Interviewer: The target is a Streptomyces anti-sigma factor antagonist: MTGNRPDPEGHTELDVRTGRPTPDSRLITVSGELDRGTRDRFDRVARAVLAERPATVLVELSGTGFIDSSGLTSLINAYRTALQTGVRLALVAPSEPVARILALTGIDQVIDSYPTSGAALHA

The starting design is an 88-residue minibinder: MSLREVFIEFFKILKEFLENPEVTLEEFKEKADKLNEERPKFDPENQKKAKRKYRDVYILGDVANDYPEAKEIMAERIQRQIEELERQ

Computed backbone of the complex, before any changes:
């Protein structure tokens, strides 16, 4: 393993990082474009985090500048998996372009969204 | 044709696709493409906004095609957007 060397080709389109803001929660931070070509990175991370069955999973989208229908499917699938396994999944700080798509599609009625991780954790 | 009017026309093209089952995804995209080609070229800031709206409408059309059950709520929300734009 090369350790610190970045992905030579793919990270310019989607970066997915994880954190643990509290002992009971996990944070998935998504930066770049979430689409047909990049969703697999998100799907693998989301699956691994959800398999831990934390009380709460937050998907932070402030750095996600673009989402297409495939990317939305990835979010919906993660949400459905969370429901089936007793995990609360919420979105945090969707960027303006992403928030508009969520609102116009009605997904904002299905998946709760918060302006900050702190707000989401105190909900 | 102002930027506001371009936004309204993009949304009307999308709403037609959402509400009329005889309009195909391809026909919707052709109408959106034609509007984008024929619209005025704006100053750089407004040109970015017009290009973003064109892209957004494409995404929404694809979502409606993949999730036909969402067309009704999408049409309601798109209509609210048109009404807000018309009040300005």
């Amino acid at each position: 393993m090369t350790g610190n060397r970045p992905d030579p080709e793919g990270h310019t389109e989607l970066d997915v990082r994880t954190g643990r803001p509290t002992p009971d929660s996990r944070l998935i931070t998504v930066s770049g474009e979430l689409d047909r070509g990049t969703r697999d990175r998100f799907d693998r991370v989301a699956r691994a985090v959800l398999a831990e069955r934390p009380a709460t999973v937050l998907v932070e989208l402030s750095g996600t500048g673009f989402i297409d229908s495939s990317g939305l499917t990835s979010l919906i699938n993660a949400y459905r998996t969370a429901l089936q396994t007793g995990v609360r999944l919420a979105l945090v700080a969707p960027s303006e372009p992403v928030a508009r798509i969520l609102a116009l599609t009605g997904i904002d009625q299905v998946i709760d969204s918060y302006p900050t991780s702190g707000a989401a954790l105190h909900a | 044709m102002s930027l506001r009017e371009v936004f309204i026309e993009f949304f009307k093209i999308l709403k037609e696709f959402l509400e009329n089952p005889e309009v195909t995804l391809e026909e919707f995209k052709e109408k959106a493409d034609k509007l984008n080609e024929e619209r005025p070229k704006f100053d750089p800031e407004n040109q970015k906004k017009a290009k973003r709206k064109y892209r957004d409408v494409y995404i929404l059309g694809d979502v409606a095609n993949d999730y036909p059950e969402a067309k009704e709520i999408m049409a309601e929300r798109i209509q609210r957007q048109i009404e807000e734009l018309e009040r300005q």

How does it sit?

Designer: It presents helices 3 and 4. Binder I59, L60 and V63 cover a patch formed by target F66, D68, S69, I101, L104 and T105. Around them, binder D56 and R77 form salt bridges with target R100 and D108, respectively. All structures and binding changes here are computed, not measured.

Interviewer: Does I59→K make a stronger or weaker binder than the start?

Designer: A far weaker one, as predicted. Isoleucine on helix 3 rests against target F66, D68 and I101; with lysine, no reliable pose emerges. Burying a charge there is probably costly.

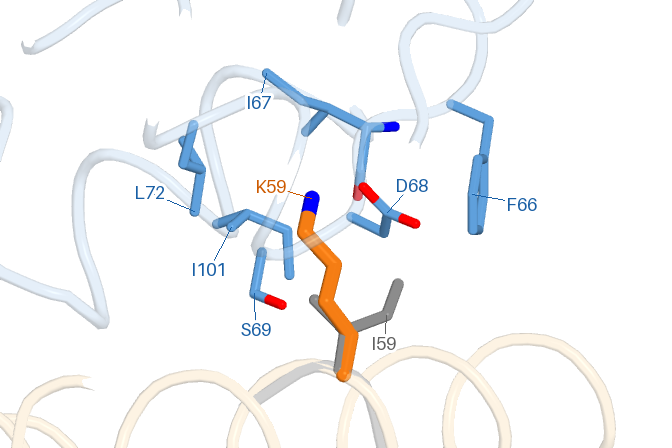
I59→K overlaid on the earlier pose near target F66, D68 and I101, with the old side chain gray, the new orange and target residues blue. Dashes in these pictures mark polar contacts in a single prediction; the discussion ignores those that don't recur across predictions.

Interviewer: Imagine I59→Y instead. How would affinity compare?

Designer: Predicted affinity is far lower. Again the placement is uncertain, but the ring may be too bulky for isoleucine's space.

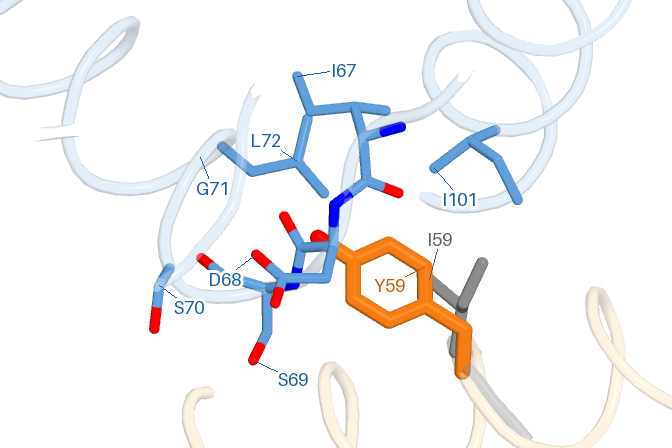
I59→Y overlaid on the earlier pose near target D68, S69 and I101.

Interviewer: How would I59→V change engagement with the target?

Designer: It greatly strengthens modelled engagement, and this design becomes the current lead. Valine still touches target F66, D68 and I101 with one carbon fewer, so it may fit a tight space more comfortably.

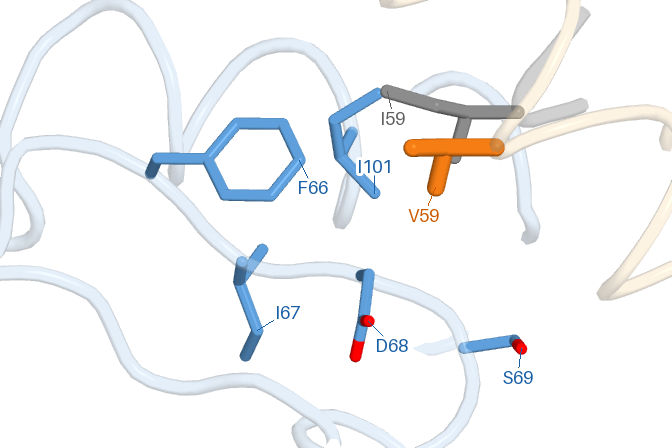
I59→V beside target F66, D68 and I101.

Interviewer: Does V59→A hurt or help?

Designer: It hurts predicted binding badly, leaving no dependable pose. Alanine is probably too short to replace valine's packing.

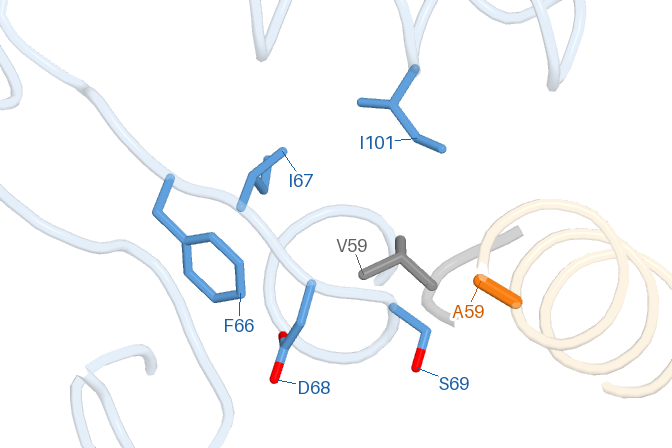
V59→A beside target F66, D68 and I101.

Interviewer: Is the binder worse than the current lead after M74→Q?

Designer: Yes, it is expected to bind far worse. Both side chains reach target T105 from helix 4. Binder D62 gains a hydrogen bond to target S69, but binder V59 loses target I101 and binder Y67 loses its hydrogen bond to target T73. A polar amide replacing greasy methionine may shift the whole fit.

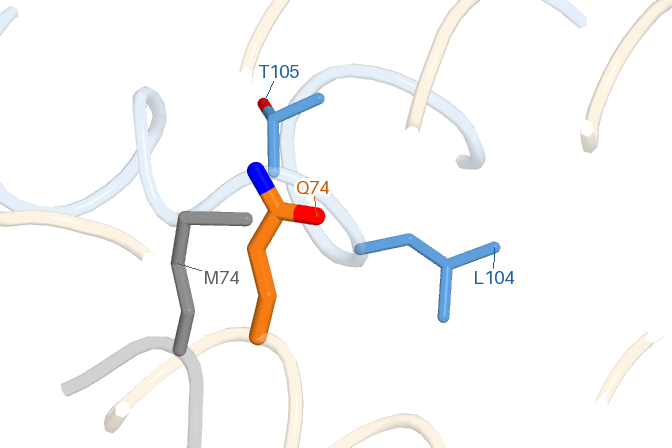
M74→Q beside target L104 and T105.

Interviewer: Does F11→I improve affinity?

Designer: No, computed affinity drops sharply. Neither residue, on helix 1, keeps contact with the target. Binder I78 leaves target L104 while binder R77 gains target A103. The effect seems indirect, perhaps through the ring supporting the binder's fold.

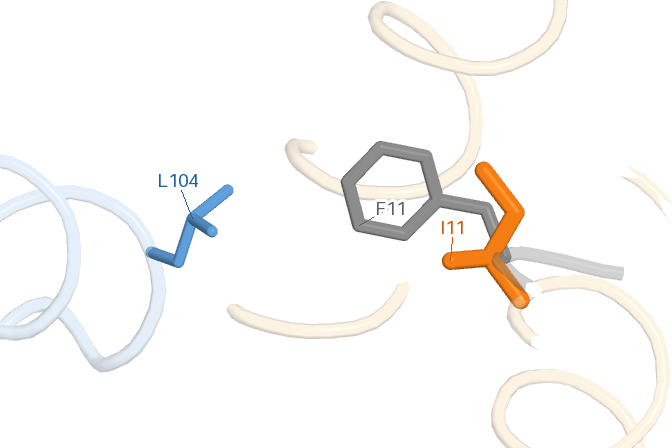
F11→I with target L104.

Interviewer: Is the R55→W design stronger or weaker?

Designer: Far weaker in the prediction. Arginine on helix 3 forms a salt bridge with target E33 and lies against target F66. Tryptophan lacks the charge and finds no lasting contact.

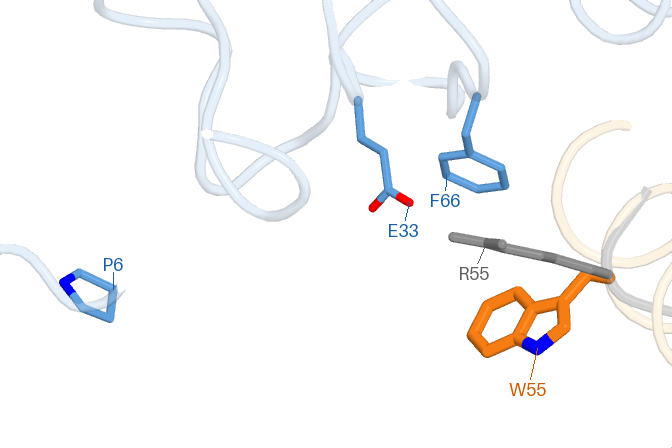
R55→W near target E33 and F66.

Interviewer: Suppose the only change is V59→H. What happens to affinity?

Designer: It is predicted to be much lower. Histidine hydrogen-bonds to the backbone of target I67 and S69 but loses target F66, and binder V63 comes off target T105. The new bonds apparently cannot pay for a larger, polar side chain.

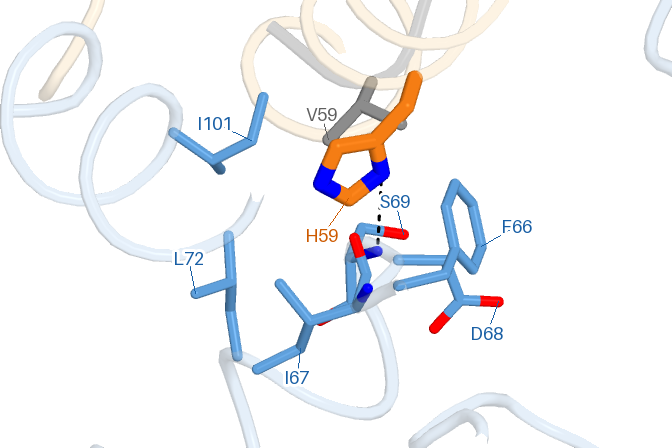
V59→H among target F66, I67, S69 and I101.

Interviewer: What does M74→H do to engagement?

Designer: It severely weakens modelled engagement. With no trustworthy pose, contacts cannot explain why. Like glutamine, histidine may be too polar to replace methionine against target T105.

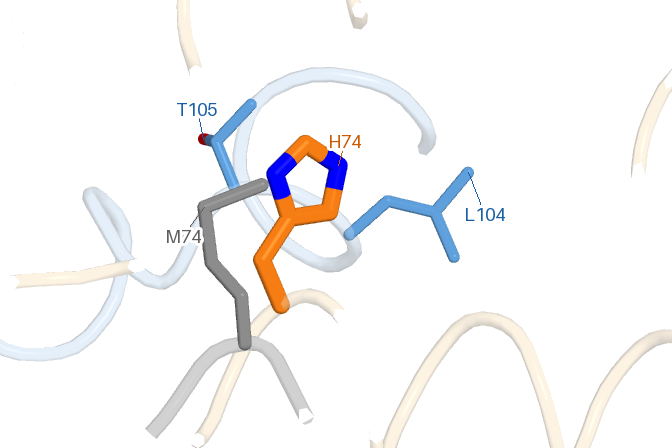
M74→H beside target L104 and T105.

Interviewer: Say whether R77→K hurts or helps.

Designer: Neither; predicted binding is about the same, so arginine stays. From helix 4, lysine touches target A103 and L104, giving up the hydrogen bond to the A103 backbone, the D108 salt bridge and the Q109 contact. Those interactions may add little overall.

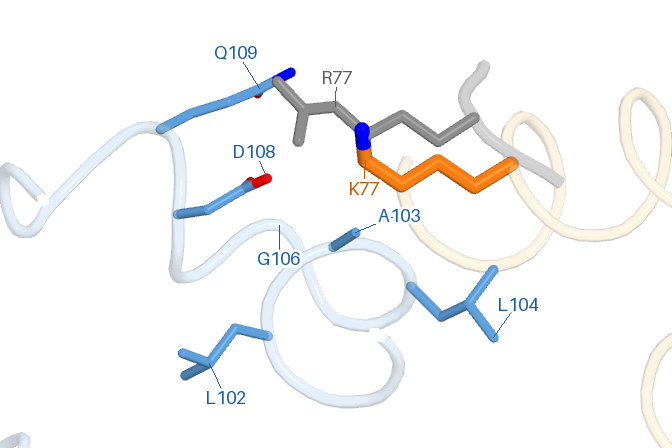
R77→K near target A103, L104, D108 and Q109.

Interviewer: Does D56→E leave a worse binder?

Designer: No, it is predicted to bind better, and it joins V59 in the current lead. This helix 3 position keeps its salt bridge to target R100 while losing contact with target I101. The longer side chain may meet the arginine more easily.

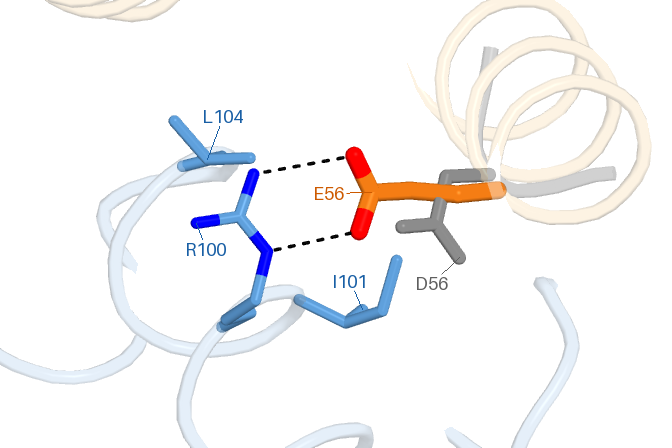
D56→E beside target R100 and I101.

Interviewer: Tell me whether D62→H improves affinity.

Designer: No, expected affinity falls. Both residues only graze target S69 from helix 3, so the contacts leave this unexplained.

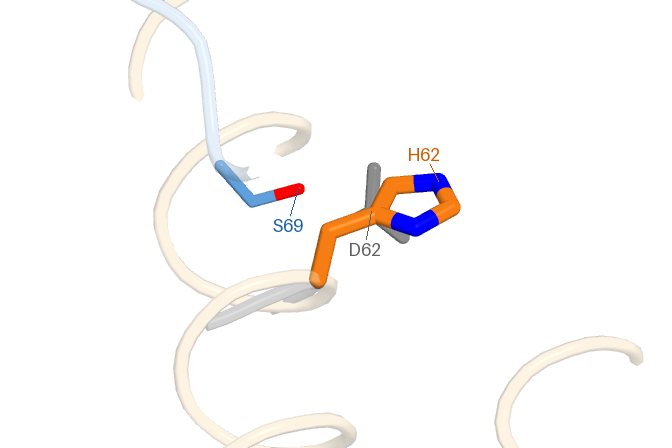
D62→H near target S69.

Interviewer: Which describes R55→H, a stronger binder or a weaker one?

Designer: A weaker one, by prediction. The salt bridge to target E33 and the contact with target F66 both go. Histidine is shorter and mostly uncharged, which likely accounts for that.

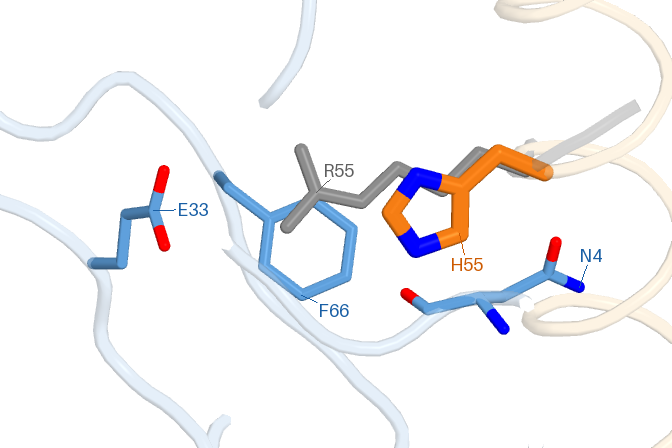
R55→H near target E33 and F66.

Interviewer: Imagine R55→W now that the binder carries E56. How does affinity compare?

Designer: Computed affinity is lower than the current lead's. This time tryptophan lies against target F66 and P97, but the bridge to target E33 is gone and binder V59 loses target F66. Ring packing seems a poor substitute for the charge pair.

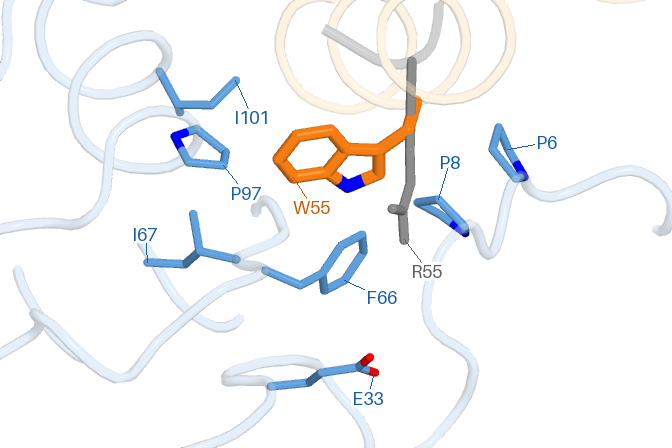
R55→W among target E33, F66 and P97.

Interviewer: How would Y67→L alter engagement?

Designer: It weakens predicted engagement. From a binder loop, tyrosine hydrogen-bonds to target T73 and leans on target I76. Leucine has no hydroxyl and scarcely reaches I76. A new contact between binder I73 and target G106 apparently does not compensate.

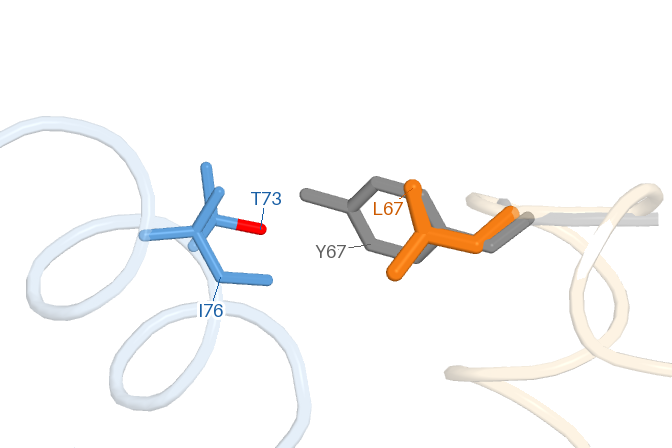
Y67→L beside target T73 and I76.

Interviewer: Does K53→L help or hurt?

Designer: Neither, as modelled, and lysine stays. Leucine removes a positive charge on helix 3 near target R100 and only brushes that residue. Binder I73 and R77 gain target G106 and Q109, respectively, while binder I78 loses target L104. The repulsion may be minor, or these shifts may cancel.

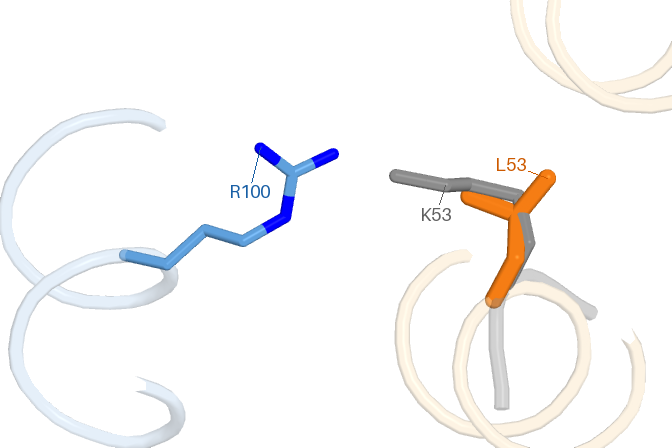
K53→L near target R100.

Interviewer: Is binding worse after Q81→E?

Designer: No, it is predicted to be about the same, so glutamine remains. On helix 4, a hydrogen bond to target R100 becomes a salt bridge, and contact with target L104 persists, though binder I78 loses its own. The cost of stripping water from the charge may offset the attraction.

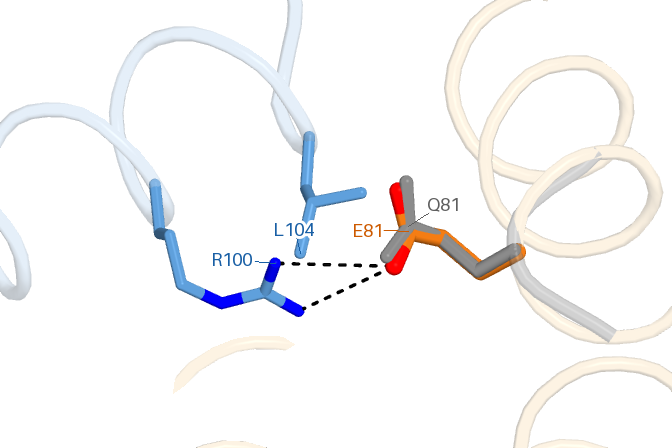
Q81→E beside target R100 and L104.

Interviewer: Does V63→F raise affinity?

Designer: Yes, predicted affinity improves, making this the current lead. Valine on helix 3 touches target S69 and T105. Phenylalanine gives up S69, keeps T105 and reaches target L72, I76 and I107, probably covering hydrophobic surface that valine leaves open.

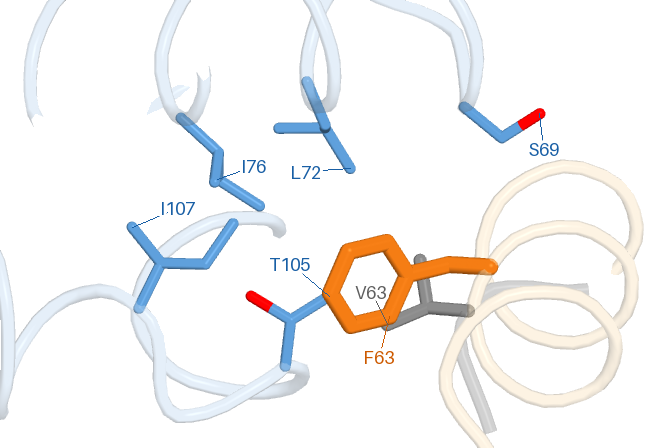
V63→F among target L72, I76, T105 and I107.

Interviewer: Which design is best overall?

Designer: The one carrying D56→E + I59→V + V63→F, predicted to bind far better than the start, with a confidently modelled interface: MSLREVFIEFFKILKEFLENPEVTLEEFKEKADKLNEERPKFDPENQKKAKRKYREVYVLGDFANDYPEAKEIMAERIQRQIEELERQ

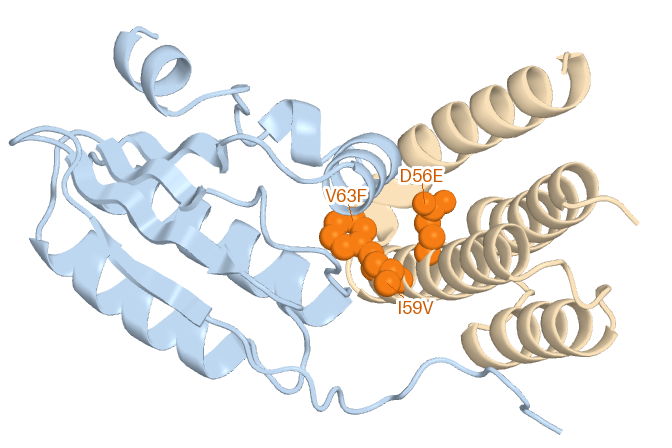
The final complex, with the target pale blue, the binder pale orange and the changed side chains E56, V59 and F63 as orange spheres.

Interviewer: What does this target want from a binder?

Designer: The predictions favor a hydrophobic centre sized position by position. Binder position 59 suits valine against target F66, D68 and I101; isoleucine, alanine, lysine, tyrosine and histidine all fare far worse. Position 63 has room for phenylalanine, reaching target L72, I76 and I107. Position 74 prefers methionine to polar replacements beside target T105, and binder F11 is worth keeping despite lying outside the interface.

Around that centre, they favor binder R55 paired with target E33, binder E56 with target R100, and binder Y67 with target T73 and I76. Binder positions 53, 77 and 81 tolerate the changes tried. Avoid trading the charge at 55 for a ring, shortening the tyrosine at 67 to leucine, or sacrificing snug packing at 59 for extra hydrogen bonds.